Engineer: The target is a glycosyl transferase family 28 C-terminal domain-containing protein from Lactobacillales.

Target sequence: MIFVTLGSQKFQFDRLLKELDQLKSQQIITQEIFAQVGFSEYEPQFFDSERFVDRETFQNKMDKAELVITHGGTGAIITALKKEKKVIAVPRKKEFGEHVDDHQEQIVASFSTSKYILGVNDMSELEQAITEANSFQFKKFISNNKKFVEALISIINDTK

Starting minibinder sequence: ESIEELEEELLELLEDEEEREWGLRTYFFLVDLAEQDEEVEEVVKEILRALIKNKASAKQYKKIYKQLKSAFFPYEIFPNQ

In silico complex, binder last:
């Protein structure tokens, strides 16, 4: 199963959903897809989707996933990497109305350069990335949540 | 309170175009990080509460945004080893 998760922020990612739907309709993707689509406006016709899922359902989909396709959010990427999943990340772009700026491009590039994920900028590359993920040697990501939280707390202290 | 409730309070404080630009960039970066788990979400909520309480300026939002960008763009983000 492929688990697609696009976050809960008030931004559409129709570009990604349309590409996945096309690849599924053409039977290029034969795996089952489940997509948590958030505020996206496009309604997939060839795979199951829901706008939002509760924590139990999210966890169940994540656990069953053989591949996770997500946006370029640090939180979404780390969540999948903590579960030792193969990850494809597609950065949201301002020009397509997918976010307020292009900051996700740098996030995806950082994780991809380190070989933790496969990054995809152009939808024409998505099919190849899905195929490549089957054999790609993903580097094991070891997260330390304490250090992550400490970095954020340091920012809090600088804000006060 | 929820992140959505904090969003409403924070966005009502953004008065000019520069505050809105940097305030929105900072807010959505933080909310994206909160998607990881409840512990990170609670810390993000504390940051949002502080921004609201202090009526953060455009300069403060820009500084925080640059700190967030610097903290989370290096290779091998927060490895345990």

Structures and binding changes alike are computed: a model predicts each interface and judges it, and nothing here is measured.

The first variant is F29T, on the binder's helix 2. What does swapping a large aromatic ring for a small polar side chain do?

Analyst: Predicted affinity is essentially unchanged, so the parent sequence, meaning the best design so far, keeps F29. In the starting pose F29 only grazes the target's H103 and I107, and T29 still grazes H103. With so little contact at stake, a neutral result is unsurprising. The pose also shifts, and the binder's R25 and D37 lose contacts with the target's D101 and K82 while other contacts form.

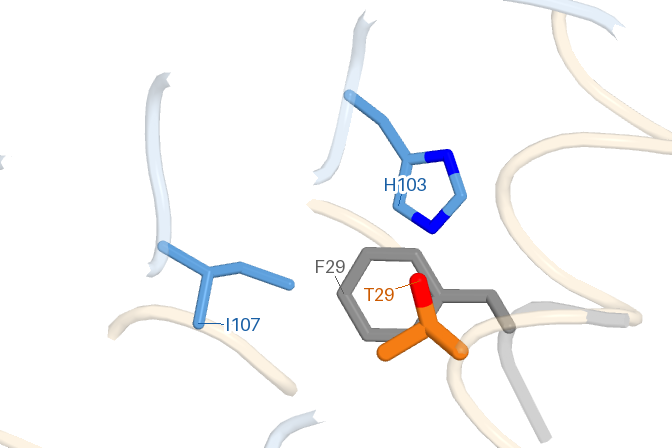
F29T, with the old side chain in gray, the new one in orange and the target's H103 and I107 in blue. Only one of the repeated predictions is pictured each time, with dashes for its possible hydrogen bonds; the discussion ignores those that don't recur across predictions.

Engineer: Next come two changes together: E35L, in the loop after helix 2, and N80Q, near the C-terminus. How does the pair fare?

Analyst: It is predicted to bind worse, and neither change is kept. E35's side chain hydrogen-bonds to the backbone of the target's S8, and N80 lies against the target's I142. Neither replacement can be placed reliably. A leucine side chain cannot form hydrogen bonds, which probably costs something at position 35, but the pair doesn't show how much each change contributes.

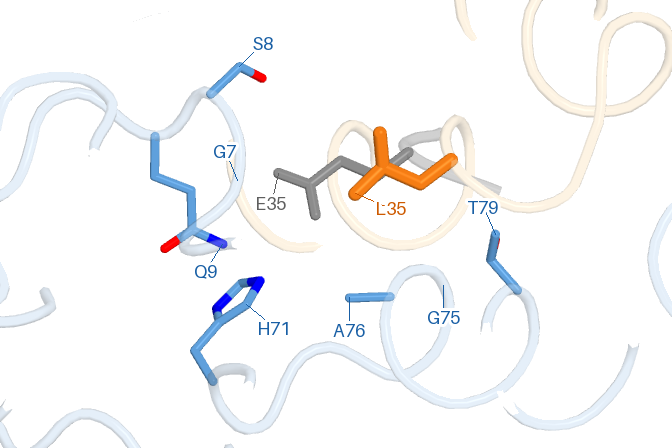
E35L, with the target's G7, S8, Q9, H71, G75, A76 and T79 drawn.

Engineer: E46Y puts a bulky aromatic ring in place of a charged side chain on helix 3. Does the calculation favor it?

Analyst: It is neither favored nor disfavored, so E46 stays. Both the glutamate and the tyrosine pack against the target's I156. The ring seems to add no new contact there, and two contacts made by the binder's E39 and Q67 drop out.

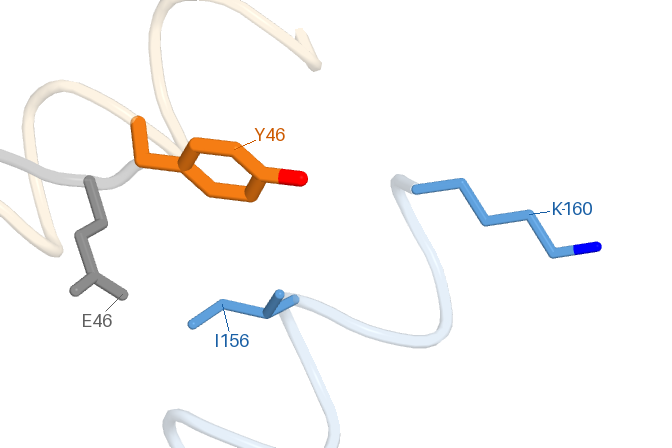
E46Y, with the target's I156 and K160 drawn.

Engineer: D32N, on helix 2, removes a negative charge but keeps nearly the same shape. What happens?

Analyst: Predicted binding holds level, and the parent sequence keeps D32. The aspartate touches the target's G73 and hydrogen-bonds to the backbone of T74. Asparagine does the same and also reaches the backbone of G75. The likely reading is that hydrogen bonding matters more here than charge, since either side chain can do it.

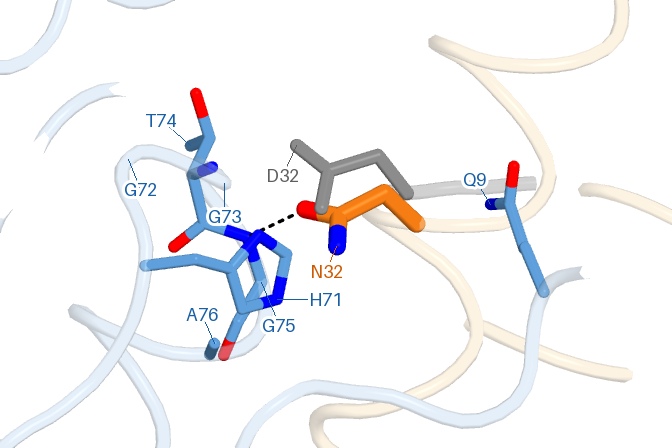
D32N, with the target's Q9, H71, G72, G73, T74, G75 and A76 drawn.

Engineer: F73M, on helix 4, trades a rigid ring for a flexible, still nonpolar chain. Better or worse?

Analyst: This variant is predicted to improve binding, so M73 is carried forward. Its own contacts are the same as before: packing on the target's Q106 and I107, and a hydrogen bond from the binder's backbone to S110. What differs is nearby, where the binder's D32 now hydrogen-bonds to the target's H103 and Q104. Methionine's flexibility may let the helices settle more favorably, though the contacts don't prove it.

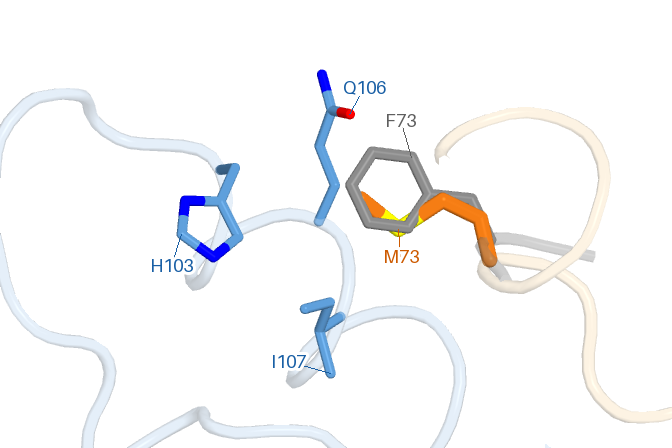
F73M, with the target's H103, Q106 and I107 drawn.

Engineer: Now R25K on helix 2 together with I47V on helix 3. Both are conservative. Does the pair hold up?

Analyst: No, predicted affinity is lower, and both changes are dropped. K25 keeps the salt bridge with the target's D101, and V47 still packs on L152 and I156. Valine is smaller than isoleucine, so it may fill that greasy patch less well. The separate contributions remain unknown.

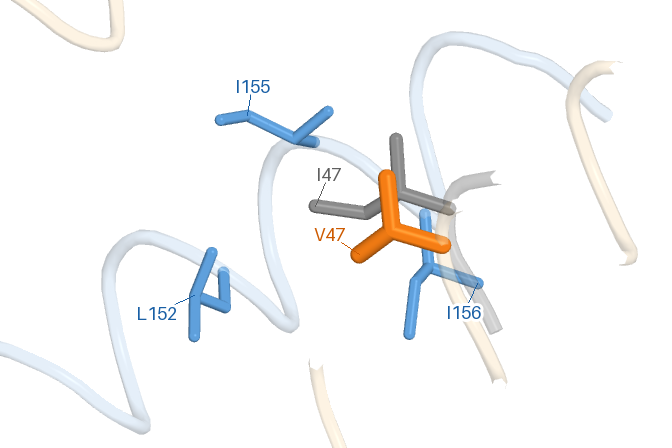
I47V, with the target's L152, I155 and I156 drawn.

Engineer: V31E on helix 2 is paired with L68F on helix 4. One adds charge, the other a ring. What is the result?

Analyst: The pair is expected to reduce affinity, and the parent sequence is unchanged. Locally nothing looks lost: E31 adds a hydrogen bond to the target's Q9, which V31 only packed against, and F68 touches L152 as well as I155. Elsewhere, though, D32 loses its bonds to the target's H103 and Q104, and E35 loses one to H71. Those losses may explain the drop, but they can't be assigned to either change.

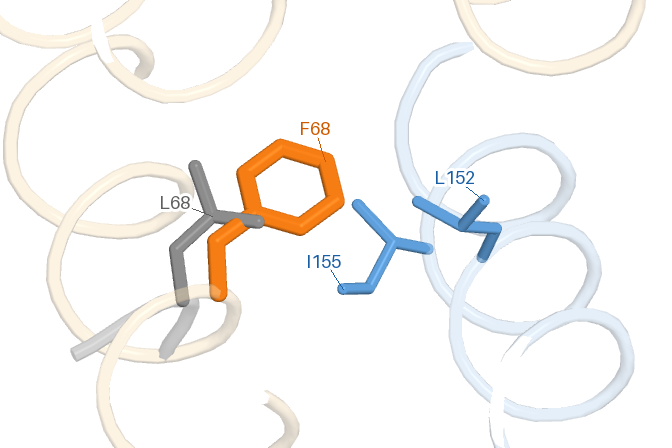
L68F, with the target's L152 and I155 drawn.

Engineer: E7D, on helix 1, only shortens an acidic side chain. Does that register?

Analyst: Hardly at all: the calculation sees no real difference, and E7 stays. Glutamate and aspartate alike have only marginal contact with the target's K10. They carry the same charge at the edge of the interface, so little change is to be expected.

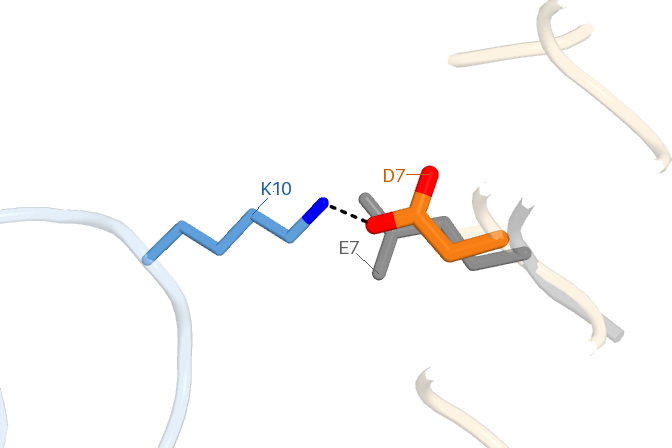
E7D, with the target's K10 drawn.

Engineer: D37S, in the loop between helices 2 and 3, replaces an acid with a short neutral side chain. How does it do?

Analyst: It is predicted to impair binding, so D37 is retained. The aspartate forms a salt bridge with the target's K82 and a hydrogen bond to N145. Serine holds neither, having no charge and a shorter reach, and that loss is the probable cause.

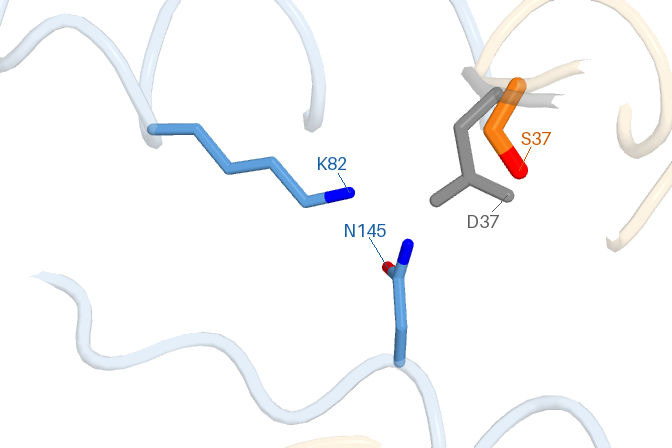
D37S, with the target's K82 and N145 drawn.

Engineer: L68Y and F72Y come together on helix 4, each placing a hydroxyl at the interface. Is that tolerated?

Analyst: Not according to the model, which disfavors the pair, and neither change is kept. Y68 still packs on the target's I155 and adds L152. Position 72 changes more: F72 packs on F148, A151 and L152, while Y72 has only slight contact with T74 and F111. A polar hydroxyl probably sits poorly in that nonpolar pocket, although the effect of Y68 isn't isolated.

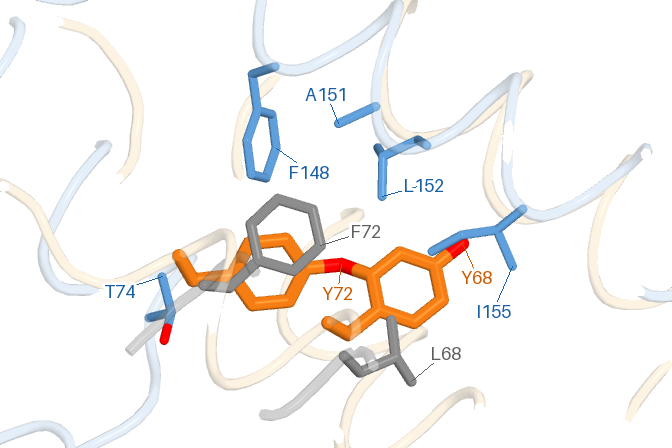
L68Y and F72Y, with the target's T74, F148, A151, L152 and I155 drawn.

Engineer: R25Q, on helix 2, keeps a long polar side chain but removes its positive charge. What follows?

Analyst: Worse predicted binding follows, and R25 stays. Q25 still touches the target's D101, but the salt bridge is gone. Since this change stands alone, the missing charge is a reasonable explanation. The binder's Y65 also loses its hydrogen bond to D101.

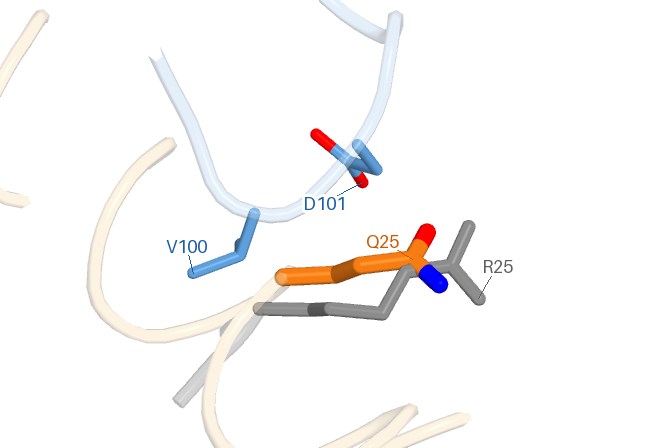
R25Q, with the target's V100 and D101 drawn.

Engineer: E38L, at the start of helix 3, also gives up a charge, this time a negative one. Same story?

Analyst: The opposite: predicted affinity is higher, and L38 joins the parent sequence. E38 forms a salt bridge with the target's R55, whereas L38 packs against that same residue. Leucine can rest on the nonpolar part of arginine's long side chain, which may more than repay the lost charge pair. Next to it, the binder's Q36 shifts its packing to the target's F58 and T79.

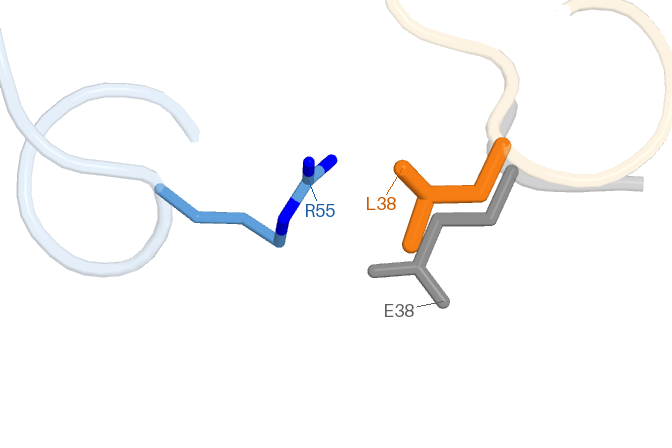
E38L, with the target's R55 drawn.

Engineer: One position along, E39I makes a similar swap of acid for nonpolar side chain. Does it behave like E38L?

Analyst: Far from it. Binding is predicted to be much worse, and E39 is kept. The glutamate packs on the target's V149, but the model cannot settle on a position for I39. Losing the charge and polarity may matter, yet the listed contacts don't account for so large a drop.

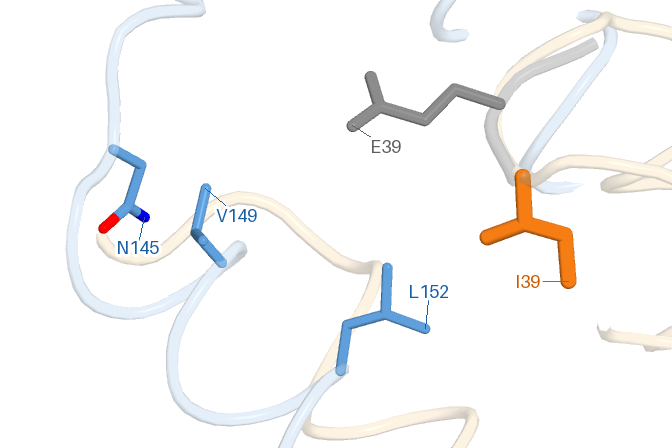
E39I, with the target's N145, V149 and L152 drawn.

Engineer: Back to helix 2 with F29L, which stays nonpolar but loses the ring. F29T was neutral, so what about this one?

Analyst: This one is strongly disfavored by the calculation, and F29 remains. In the current parent sequence F29 packs firmly on the target's H103, which it only grazed when threonine was tried. L29 has slight contact with H103 and I107, and the binder's D32 and E35 lose hydrogen bonds to the target's H99, Q104 and H71. The loss of aromatic packing on H103 is a plausible cause in this newer pose.

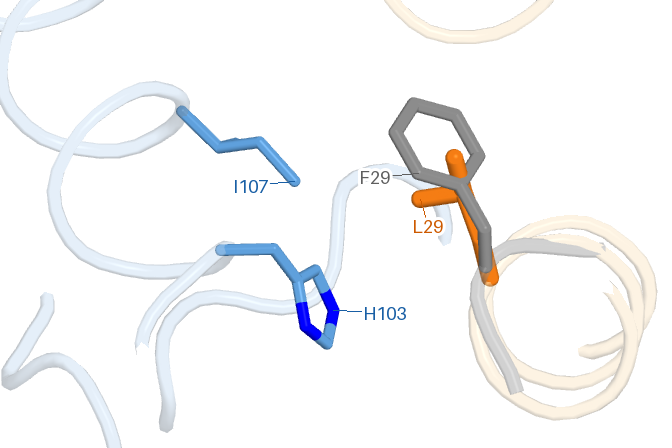
F29L, with the target's H103 and I107 drawn.

Engineer: D37N in the loop is combined with E76M near the end of helix 4. Both remove a negative charge. Where does that land?

Analyst: The pair is predicted to bind better, so N37 and M76 are both carried forward. N37 gives up the salt bridge with the target's K82 but keeps the hydrogen bond to N145, which serine had lost. That bond may therefore matter more than the charge. E76 has only slight contact with the target's K147, and M76 has none that lasts. The gain still belongs to the pair, not to either change.

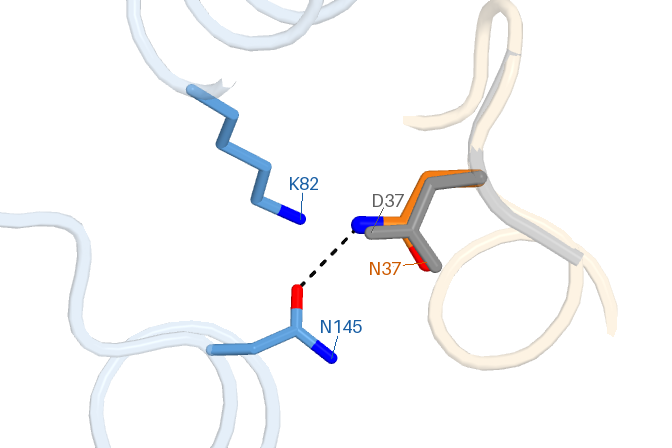
D37N, with the target's K82 and N145 drawn.

Engineer: Two histidines next: E39H on helix 3 and M73H on helix 4. Can they take over?

Analyst: Binding is expected to suffer badly, and neither is kept. In the parent sequence E39 now hydrogen-bonds to the target's N145 and packs on V149; H39 loses the bond and most of the packing. H73 packs on S110, where M73 lightly touches Q106, I107 and S110. The lost hydrogen bond is a likely contributor, but the two changes can't be separated.

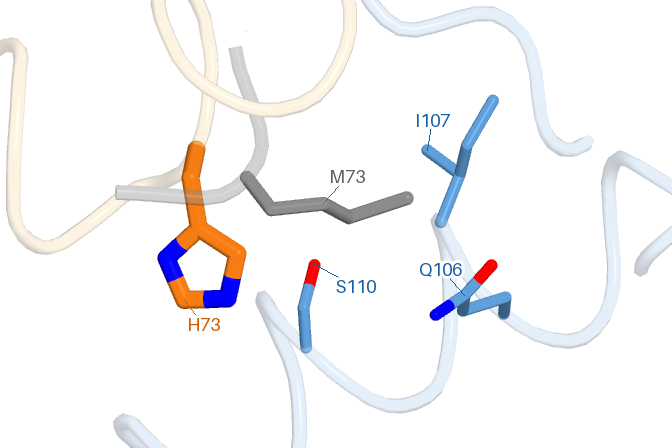
M73H, with the target's Q106, I107 and S110 drawn.

Engineer: D32E lengthens the acid on helix 2, and A50V adds bulk on helix 3. Does the extra reach help?

Analyst: It makes no appreciable difference to predicted affinity, so D32 and A50 stay. E32 keeps the hydrogen bonds to the target's H99, H103 and Q104 and adds packing on Q9 and H99. V50 packs on T159 and K160, which A50 scarcely reached. The same acidic group survives at position 32, which fits a neutral result.

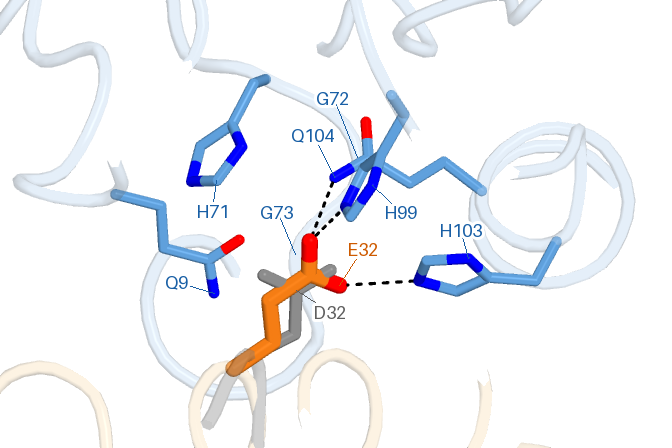
D32E, with the target's Q9, H71, G72, G73, H99, H103 and Q104 drawn.

Engineer: Which sequence is the overall best, then?

Analyst: The parent sequence carrying F73M, E38L, D37N and E76M. It is predicted to bind far better than the start, though whether it binds at all is unknown.

Final sequence: ESIEELEEELLELLEDEEEREWGLRTYFFLVDLAEQNLEVEEVVKEILRALIKNKASAKQYKKIYKQLKSAFMPYMIFPNQ

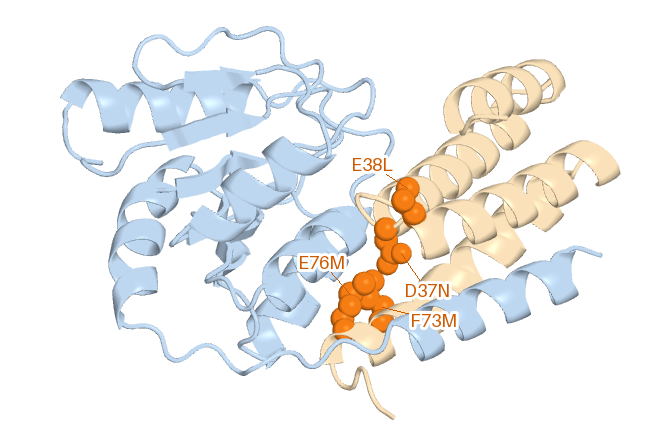
The whole final complex, with the target in pale blue, the binder in pale orange and the side chains that differ from the start as orange spheres.

Engineer: What does this target want from a binder?

Analyst: The predictions favor a nonpolar core framed by well-placed polar contacts. In the core, the binder's L33, V40, V43, I47, L68 and F72 pack against the target's T74, F148, L152, I155 and I156. Nonpolar side chains suit these positions. Trimming I47 or putting tyrosine at 72 looks risky, as do aromatic rings at 68, though all of those came in pairs.

On helix 2, position 25 wants a positive charge facing the target's D101; losing it alone is costly. Position 29 favors phenylalanine once it packs on H103, even though threonine was neutral in the starting pose. Position 32 accepts aspartate, asparagine or glutamate, so it seems to need a hydrogen-bonding side chain more than an exact length.

In the loop, E35 is best left polar, with the caution that leucine was tried there only alongside another change. Position 37 should reach the target's N145: serine fails alone, while asparagine succeeds in company with E76M.

Neighbors can differ sharply. Position 38 prefers leucine against R55, yet position 39 should stay glutamate, since isoleucine alone is heavily penalized. At 73, methionine improves on phenylalanine, and histidine is doubtful. Positions 7 and 46 tolerate change but offer little gain.

The main things to avoid are breaking the contacts with D101 and N145, and placing polar groups against the patch around F148 and L152.